Designing an antibody Fv against a PepSY-like protein

Target, a beta-lactamase-inhibitor-like PepSY-like domain-containing protein from unclassified Sphingobacteriales: MKNLILLAALFLSINAFAADKNPTVSDRVLKTFNQLFADAQDVHWSSIGKYTEASFKNGDVRTRAFLDKKGVLVKTIRYYNEEGLPFDVLYKVKKAYTRHDIWGVVEVSDCKATSYRITLKDHKNWYHVDVDAQGDIMLYKKYKRADA

Starting Fv: VH: QVQLQQSDAELVKPGASVKISCKASGYTFTSYFMHWVKQKPEQGLEWIGYIYPIFDTTKYNEKFKGKATLTADKSSSTAYMQLNSLTSEDSAVYFCKMGLYGYWGQGTTLTVSS VL: DIVMTQSQKFMSTSLGNRVSVTCKASQNIGGLLAWFQQKPGQSPKTLIYSASNRASGVPDRFTGSGSGTDFTLTINNVQSEDLAEYFCQQSYSGTPTFGGGTKLEIK

Modelled complex:
């Protein structure tokens, strides 16, 4: 069974050559993080380019938060199942793909917009579907399932 | 006030390459699809492909694979389309557009003259 | 690829009339259909998305209907500014395709 390839690796390549595996996390970044993600568990820090990244769990939702040097949250990436989708996004996807099951969701948010990459399946195929910040849906890729 | 400003019209020789730009403003550039569409005189519209800057992914119409290359510069909020190995069949107006149903650029006329 | 067919290349009408522009898909596309208006010398403008939803700022005299393979754009009370070419587009297949267009003229 093939897993969804996460966008996080692609975003990392855009911002810097080298990651600092054990960064010193500034007081500004820690203050913002603790205010926004008080229930975060299993927190791992890295430094990539001008950003500080926290990778953590909030319940069953794996989350990556990106903060700049001023301690401003600039982006989050969240990984969850269909139950985490806003109703209007879920409704649009279900209307467009009526015979498909939602397998998983990658949500990317900044301060102004939220977008989604959704993995769907039927009994024959896997589907990767992108939903942009205005709710437009594009089928990005389709695979045959190994057991179809 | 979303605006898509495309580069000026081009007159080029067969076999050359051209790079058309589309500068976006008035919205979060990375969070929306940027599509490219070809319109030939007296003919319909053809979808070329899109770039999705937040995921750094592209998808092409099979007809345009090898012909078109889509890129984006996030720091300048500018999308680019390069067209290679130009022929008279590539003479058209090319549009960028924000999402499937969103705003269109003003178009860039490409003339490939033998 | 999904072929979108607009069988009427030209239509002529009078002010105030009702016209219908049709679009047929070569296979079922559900409701993932849009309509665009292109006035002479201008870029296209979105009228209808998801078969029947009007885009922001589009007058309510424009309506979209249909599902599956047969779709209609209806223009009620045609105005002089409706002189344009109208295109349908499907987005179901992941490779969007357009109809050939219908030019509306006012007699």
């Amino acid at each position: 069974m093939k897993n969804l390839i996460l966008l996080a690796a692609l975003f990392l390549s855009i911002n810097a050559f080298a990651a600092d595996k054990n960064p010193t996390v500034s007081d500004r970044v820690l203050k913002t993080f603790n205010q926004l993600f008080a229930d975060a568990q299993d927190v791992h820090w890295s430094s990539i380019g001008k950003y500080t990244e926290a990778s953590f769990k909030n319940g069953d939702v794996r989350t990556r938060a990106f903060l700049d040097k001023k301690g401003v949250l600039v982006k989050t990436i969240r990984y969850y199942n269909e139950e985490g989708l806003p109703f209007d996004v879920l409704y649009k996807v279900k209307k467009a793909y009526t015979r498909h099951d939602i397998w998983g969701v990658v949500e990317v948010s900044d301060c102004k917009a939220t977008s989604y990459r959704i993995t769907l399946k039927d009994h024959k195929n896997w589907y990767h579907v992108d939903v942009d910040a205005q709710g437009d849906i594009m089928l990005y890729k389709k695979y045959k399932r190994a057991d179809a | 006030q979303v605006q898509l400003q495309q580069s000026d019209a081009e007159l080029v020789k067969p076999g050359a390459s051209v790079k058309i730009s589309c500068k976006a403003s008035g919205y979060t550039f990375t969070s929306y699809f940027m599509h490219w569409v070809k319109q030939k005189p007296e003919q319909g519209l053809e979808w070329i492909g899109y770039i999705y800057p937040i995921f750094d992914t592209t998808k092409y119409n099979e007809k345009f694979k090898g012909k078109a290359t889509l890129t984006a510069d996030k720091s300048s909020s500018t999308a680019y389309m390069q067209l290679n190995s130009l022929t008279s069949e590539d003479s058209a107006v090319y549009f960028c557009k924000m999402g499937l149903y969103g705003y269109w650029g003003q178009g860039t006329t490409l003339t490939v003259s033998s | 690829d999904i072929v979108m067919t607009q069988s009427q290349k030209f239509m002529s009408t009078s002010l105030g009339n009702r016209v219908s522009v049709t679009c047929k898909a070569s296979q079922n596309i559900g409701g993932l259909l849009a309509w665009f208006q292109q006035k002479p010398g201008q870029s296209p403008k979105t009228l209808i998305y998801s078969a029947s939803n009007r885009a922001s700022g589009v007058p309510d005299r424009f309506t979209g209907s249909g599902s599956g393979t047969d779709f209609t754009l209806t223009i009620n009370n045609v105005q002089s500014e409706d002189l344009a070419e109208y295109f349908c587009q499907q987005s179901y297949s992941g490779t969007p395709t357009f109809g050939g267009g219908t030019k509306l003229e006012i007699k």

The site is mostly a set of strands, bearing V108, S115 to R117, D130 to D132 and D136 to Y140, plus a loop at A133 and Q134. VH makes most of the starting contacts. Binder residues are marked VH or VL, unmarked ones belong to the target, and numbering is sequential along each chain. All structures and effects on binding come from computation, with nothing measured at the bench.

1. What do VH Y32I, VH F55W, VH K59L and VL G94L do together? They are predicted to diminish binding sharply. In the parent sequence, VH Y32 rests against A133 and Q134, VH F55 covers V108, Y116 and R117, and VH K59 hydrogen-bonds to the L139 backbone. The variant cannot be placed reliably, so the cause stays unclear.

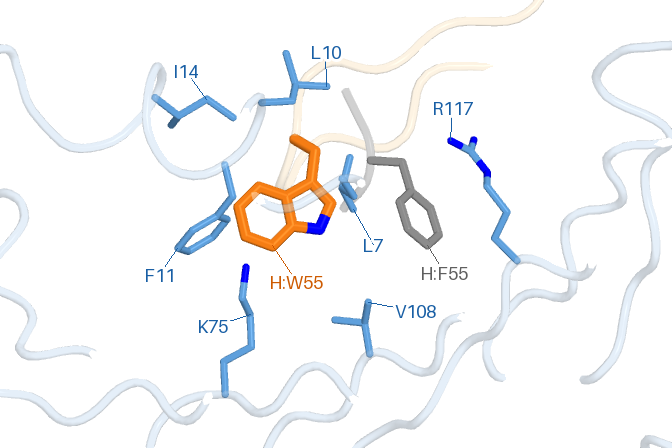
VH F55W near V108 and R117, laid onto the parent's pose, with the old side chain gray, the new one orange and target residues blue. These views use one predicted model apiece and draw its polar contacts as dashes; the discussion ignores those that don't recur across predictions.

2. How does the Fv fare with VH S31G, VH Y50Q, VH Y52V and VH D56N? It is expected to be a far weaker binder. No dependable pose emerges, perhaps because two rings disappear: VH Y50 lies against M138, and VH Y52 hydrogen-bonds to S115 and the V131 backbone.

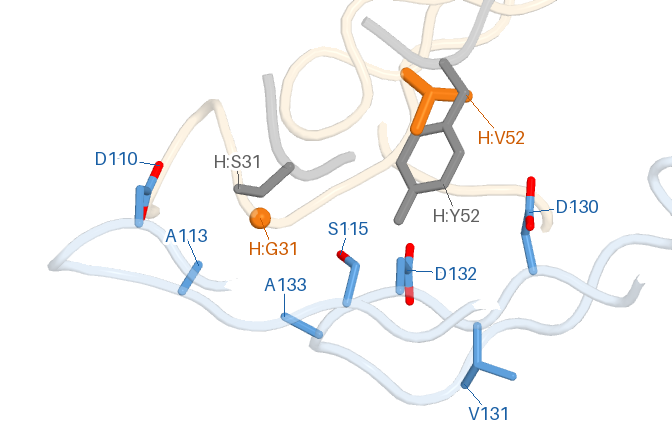
VH S31G and VH Y52V, with S115, V131, D132 and A133.

3. What about VH S31A, VH Y32K, VH F55W and VL L32F? This set is expected to reduce affinity. VH A31 keeps the backbone bond to A133, while VH K32 loses touch with that residue. VH W55 adds V106 and a hydrogen bond to S115, and VL F32 adds Y97 and I137, so the contacts do not readily explain the decline.

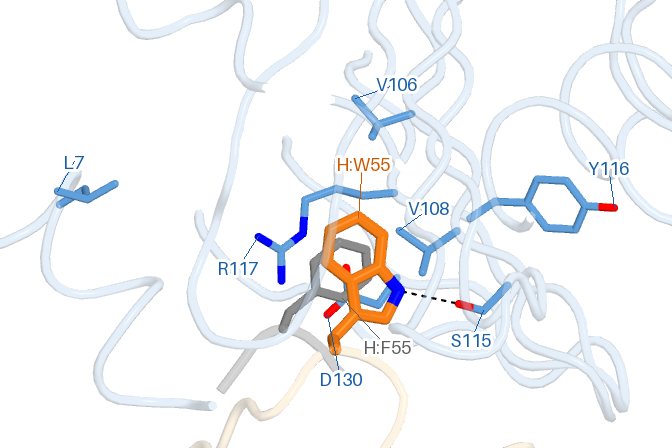
VH F55W among V106, V108, S115, Y116 and R117.

4. What follows from VH S31N, VH Y32R, VH F33K and VL G94E? The step is predicted to be highly damaging, and the pose becomes uncertain. VH F33 normally spreads across D130, D132, D136 and M138. Lysine might seem to suit those aspartates, but a flat ring may fit this surface better.

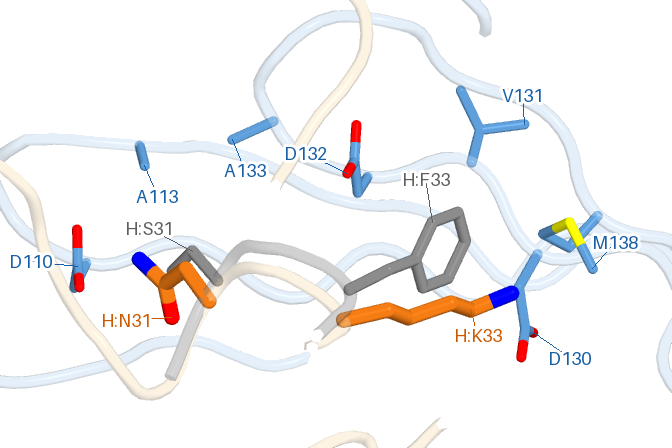
VH F33K and VH S31N laid onto the parent's pose, near D130, D132, A133 and M138.

5. What does VH Y32T do alone? It is predicted to boost binding and joins the parent sequence. The tyrosine leans on A133 and Q134, whereas threonine both touches and hydrogen-bonds to Q134. VH M98 now meets Q134 too. A short polar side chain probably lets this target loop settle closer.

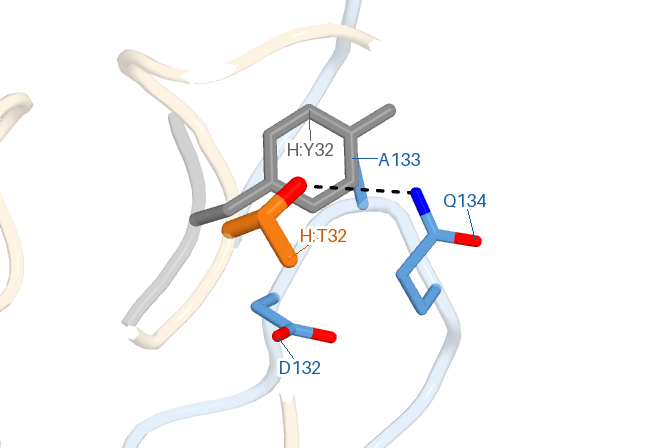
VH Y32T beside D132, A133 and Q134.

6. How do VH Y50E and VH G99Q affect the complex? The variant is predicted to bind much more weakly, with no trustworthy pose. Glutamate replaces a ring that lies on M138 and may be repelled by D130. Glutamine may crowd the spot where VH G99 grazes D136.

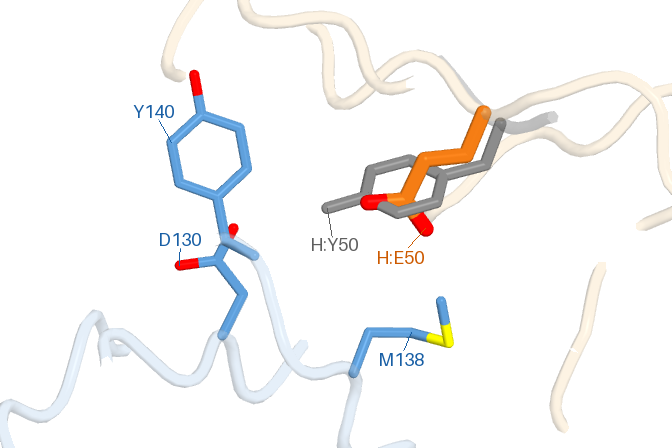
VH Y50E with D130, M138 and Y140.

7. What comes of pairing VH F55Y with VH L100H? The pair is expected to enhance affinity, and both are carried forward. VH H100 gives up leucine's contact with M138 but keeps the backbone bond to D136 and adds another hydrogen bond to it. VH Y55 retains only R117. Histidine's polar match with the aspartate is a plausible source of the gain, though it is not tested alone.

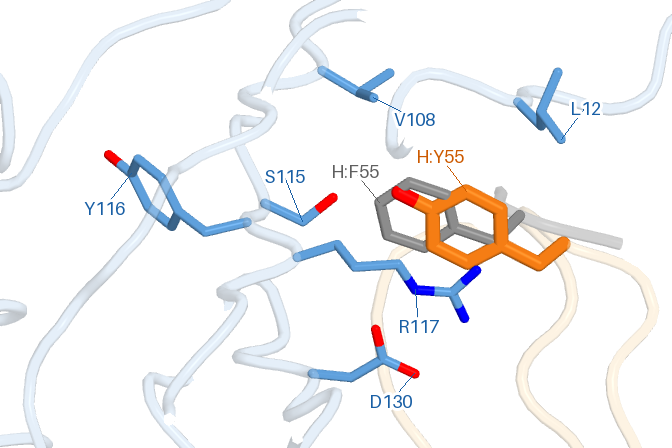
VH F55Y near V108, Y116 and R117.

8. What if VH Y55F comes with VH K59F? A large reduction in affinity is expected. VH F55 reaches V108 and D130 as well as R117, while VH F59, like the lysine, only brushes L139 and Y140. Elsewhere, VH T32 trades packing against Q134 for D132, and VH F33 loses its backbone bond to D132, which suggests a disturbed CDR-H1.

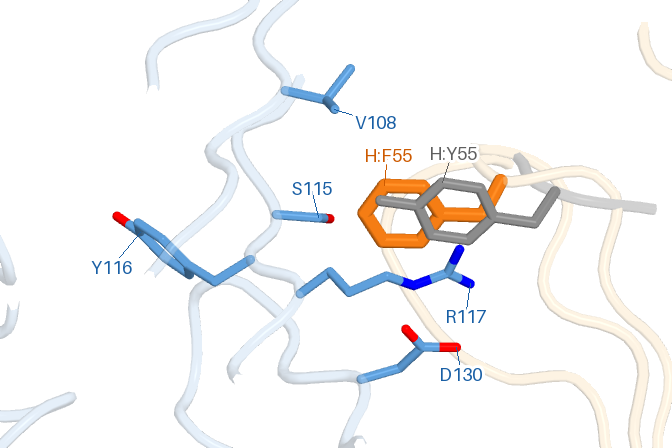
VH Y55F with V108, R117 and D130.

9. And if VH Y55F comes with VH H100I? This is predicted to be tolerated, with about the same binding, so the parent sequence stays. VH F55 regains V108 and Y116, while VH I100 holds D136 through its backbone alone. Better packing at one position may offset the lost hydrogen bond at the other.

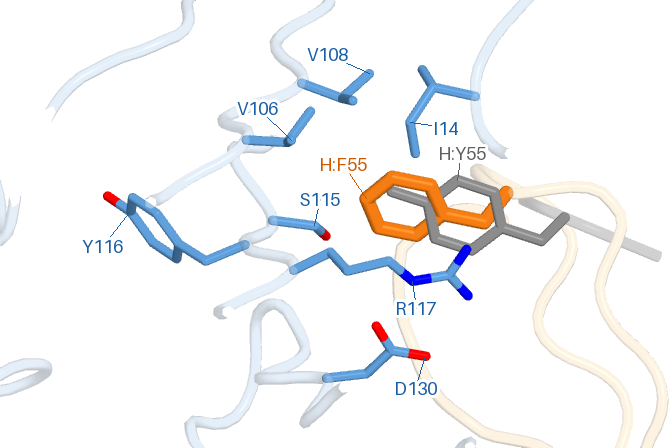
VH Y55F beside V108, Y116 and R117.

10. Where do VH S31R, VH T32I, VH Y50F and VH Y52N lead? They are predicted to diminish binding greatly, leaving no reliable pose. Isoleucine cannot reproduce the side-chain hydrogen bond from VH T32 to Q134, and VH N52 lacks the ring that lies against D130 and D132. Any of the substitutions could contribute.

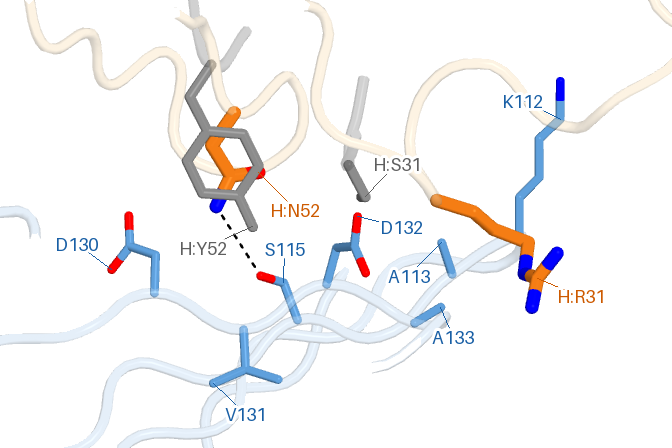
VH S31R and VH Y52N, with A113, D130, D132 and A133.

11. What is the effect of VH Y55W with VH M98K? The Fv is expected to be a weaker binder. Tryptophan adds V108 and Y116, and VH K98 still touches Q134, but VH T32 loses its hydrogen bond to Q134 and VH Y101 its contact there. Disruption around that glutamine may outweigh the extra packing.

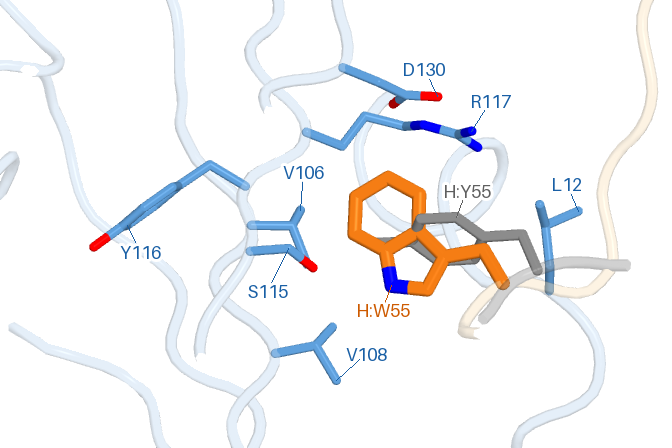
VH Y55W near V108, Y116 and R117.

12. How about VH Y50A and VL N53L? They are predicted to be severely damaging. VH A50 still reaches M138, but VH H35 loses M138, VH I54 loses V108, and the bond from VH T32 to Q134 breaks. VL position 53 has no lasting target contact in either form, so the missing tyrosine is the likelier cause.

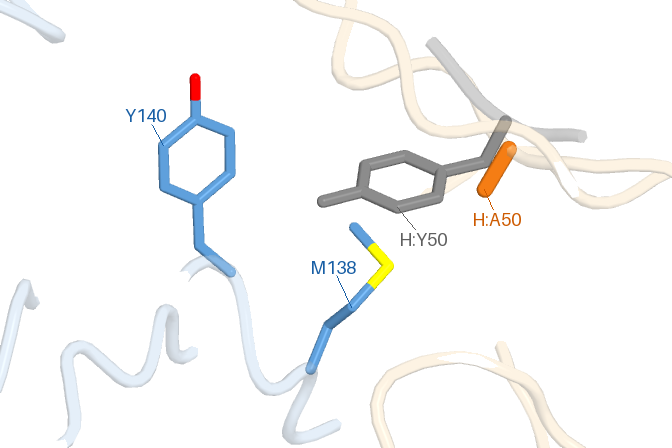
VH Y50A beside M138 and Y140.

13. What happens with VH Y52A, VH Y55F, VH K59F and VH G102S? The variant is predicted to bind more tightly and becomes the parent sequence. VH A52 lets go of D130 and D132, VH F55 spreads over V108, S115, Y116, R117 and D130, and VH F59 settles on Y140. VH T30 gains a hydrogen bond to D110, although VH T32 loses its bond to Q134. The same phenylalanines fare badly in step 8, so the added substitutions matter. Since VH S102 makes no persistent contact, the likelier explanation is that removing the VH Y52 ring frees room.

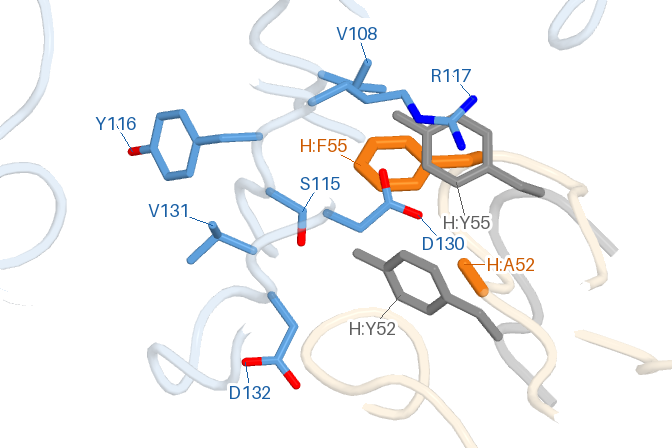
VH Y55F and VH Y52A, with V108, S115, R117, D130 and D132.

14. What do VH S31H, VH Y50I, VH F55H and VH F59M bring? They are expected to reduce affinity markedly, and the pose shifts. VH H31 gains hydrogen bonds to D110 and S115. However, VH I50 lacks the bond that tyrosine now makes to D130, VH H55 keeps only R117, and VH M59 touches M138 instead of Y140. The new polar contacts apparently cannot repay these losses.

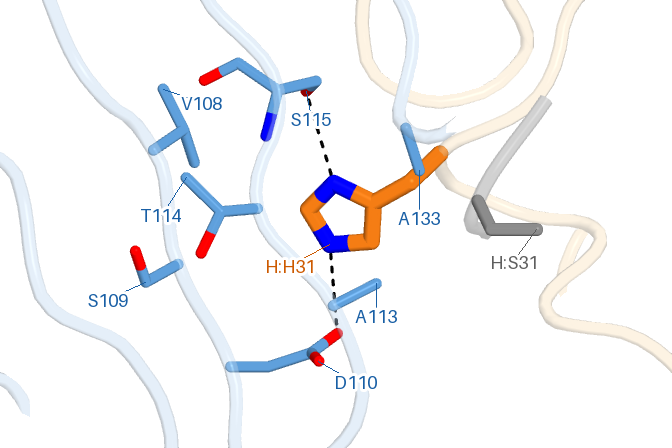
VH S31H among D110, A113, T114, S115 and A133.

15. How does VH S31L with VH F33E turn out? Much weaker binding is predicted, and the Fv has no convincing placement. In the parent sequence, VH F33 lies across D130, V131 and D132. Glutamate would remove that ring and probably repel both aspartates, though the leucine may share the blame.

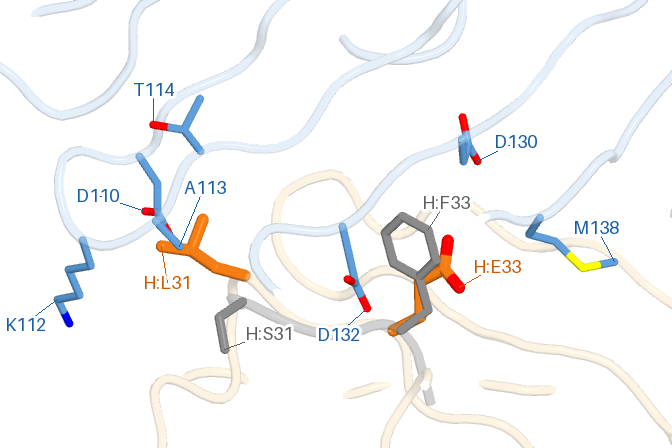
VH S31L and VH F33E laid onto the parent's pose, near D110, A113, D130 and D132.

The best design comes from step 13 and is predicted to bind far more tightly than the starting Fv. It carries VH Y32T, VH Y52A, VH K59F, VH L100H and VH G102S, with VH position 55 back at phenylalanine.

Final Fv: VH: QVQLQQSDAELVKPGASVKISCKASGYTFTSTFMHWVKQKPEQGLEWIGYIAPIFDTTFYNEKFKGKATLTADKSSSTAYMQLNSLTSEDSAVYFCKMGHYSYWGQGTTLTVSS VL: DIVMTQSQKFMSTSLGNRVSVTCKASQNIGGLLAWFQQKPGQSPKTLIYSASNRASGVPDRFTGSGSGTDFTLTINNVQSEDLAEYFCQQSYSGTPTFGGGTKLEIK

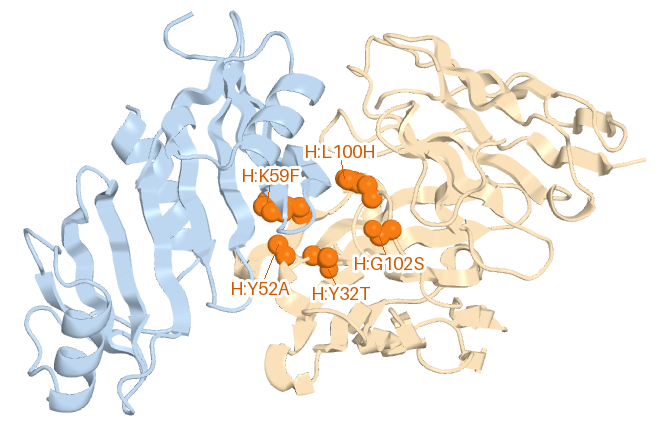
The final complex, with the target pale blue, the binder pale orange and side chains that differ from the start as orange spheres.

The predictions favor aromatic rings laid across the target's strands: VH F33 over D130 to D132, VH Y50 on M138 with a hydrogen bond to D130, VH F55 over V108 and S115 to R117, and VH F59 on Y140. The last two are favored as a pair only alongside the small VH A52 and VH S102. Around the rings, the preference is for compact polar side chains, with VH T32 at Q134, VH T30 at D110 and VH H100 at D136 and I137. VL L32, VL Y92 and VL P96 add support at A96, Y97 and M138.

The predictions disfavor variants that put a charge at VH position 33, put tryptophan at VH position 55, or replace VH Y50 or VH S31, although each of these comes with other substitutions. Extra contacts at one position appear to be a poor trade when they unsettle the rest of the interface.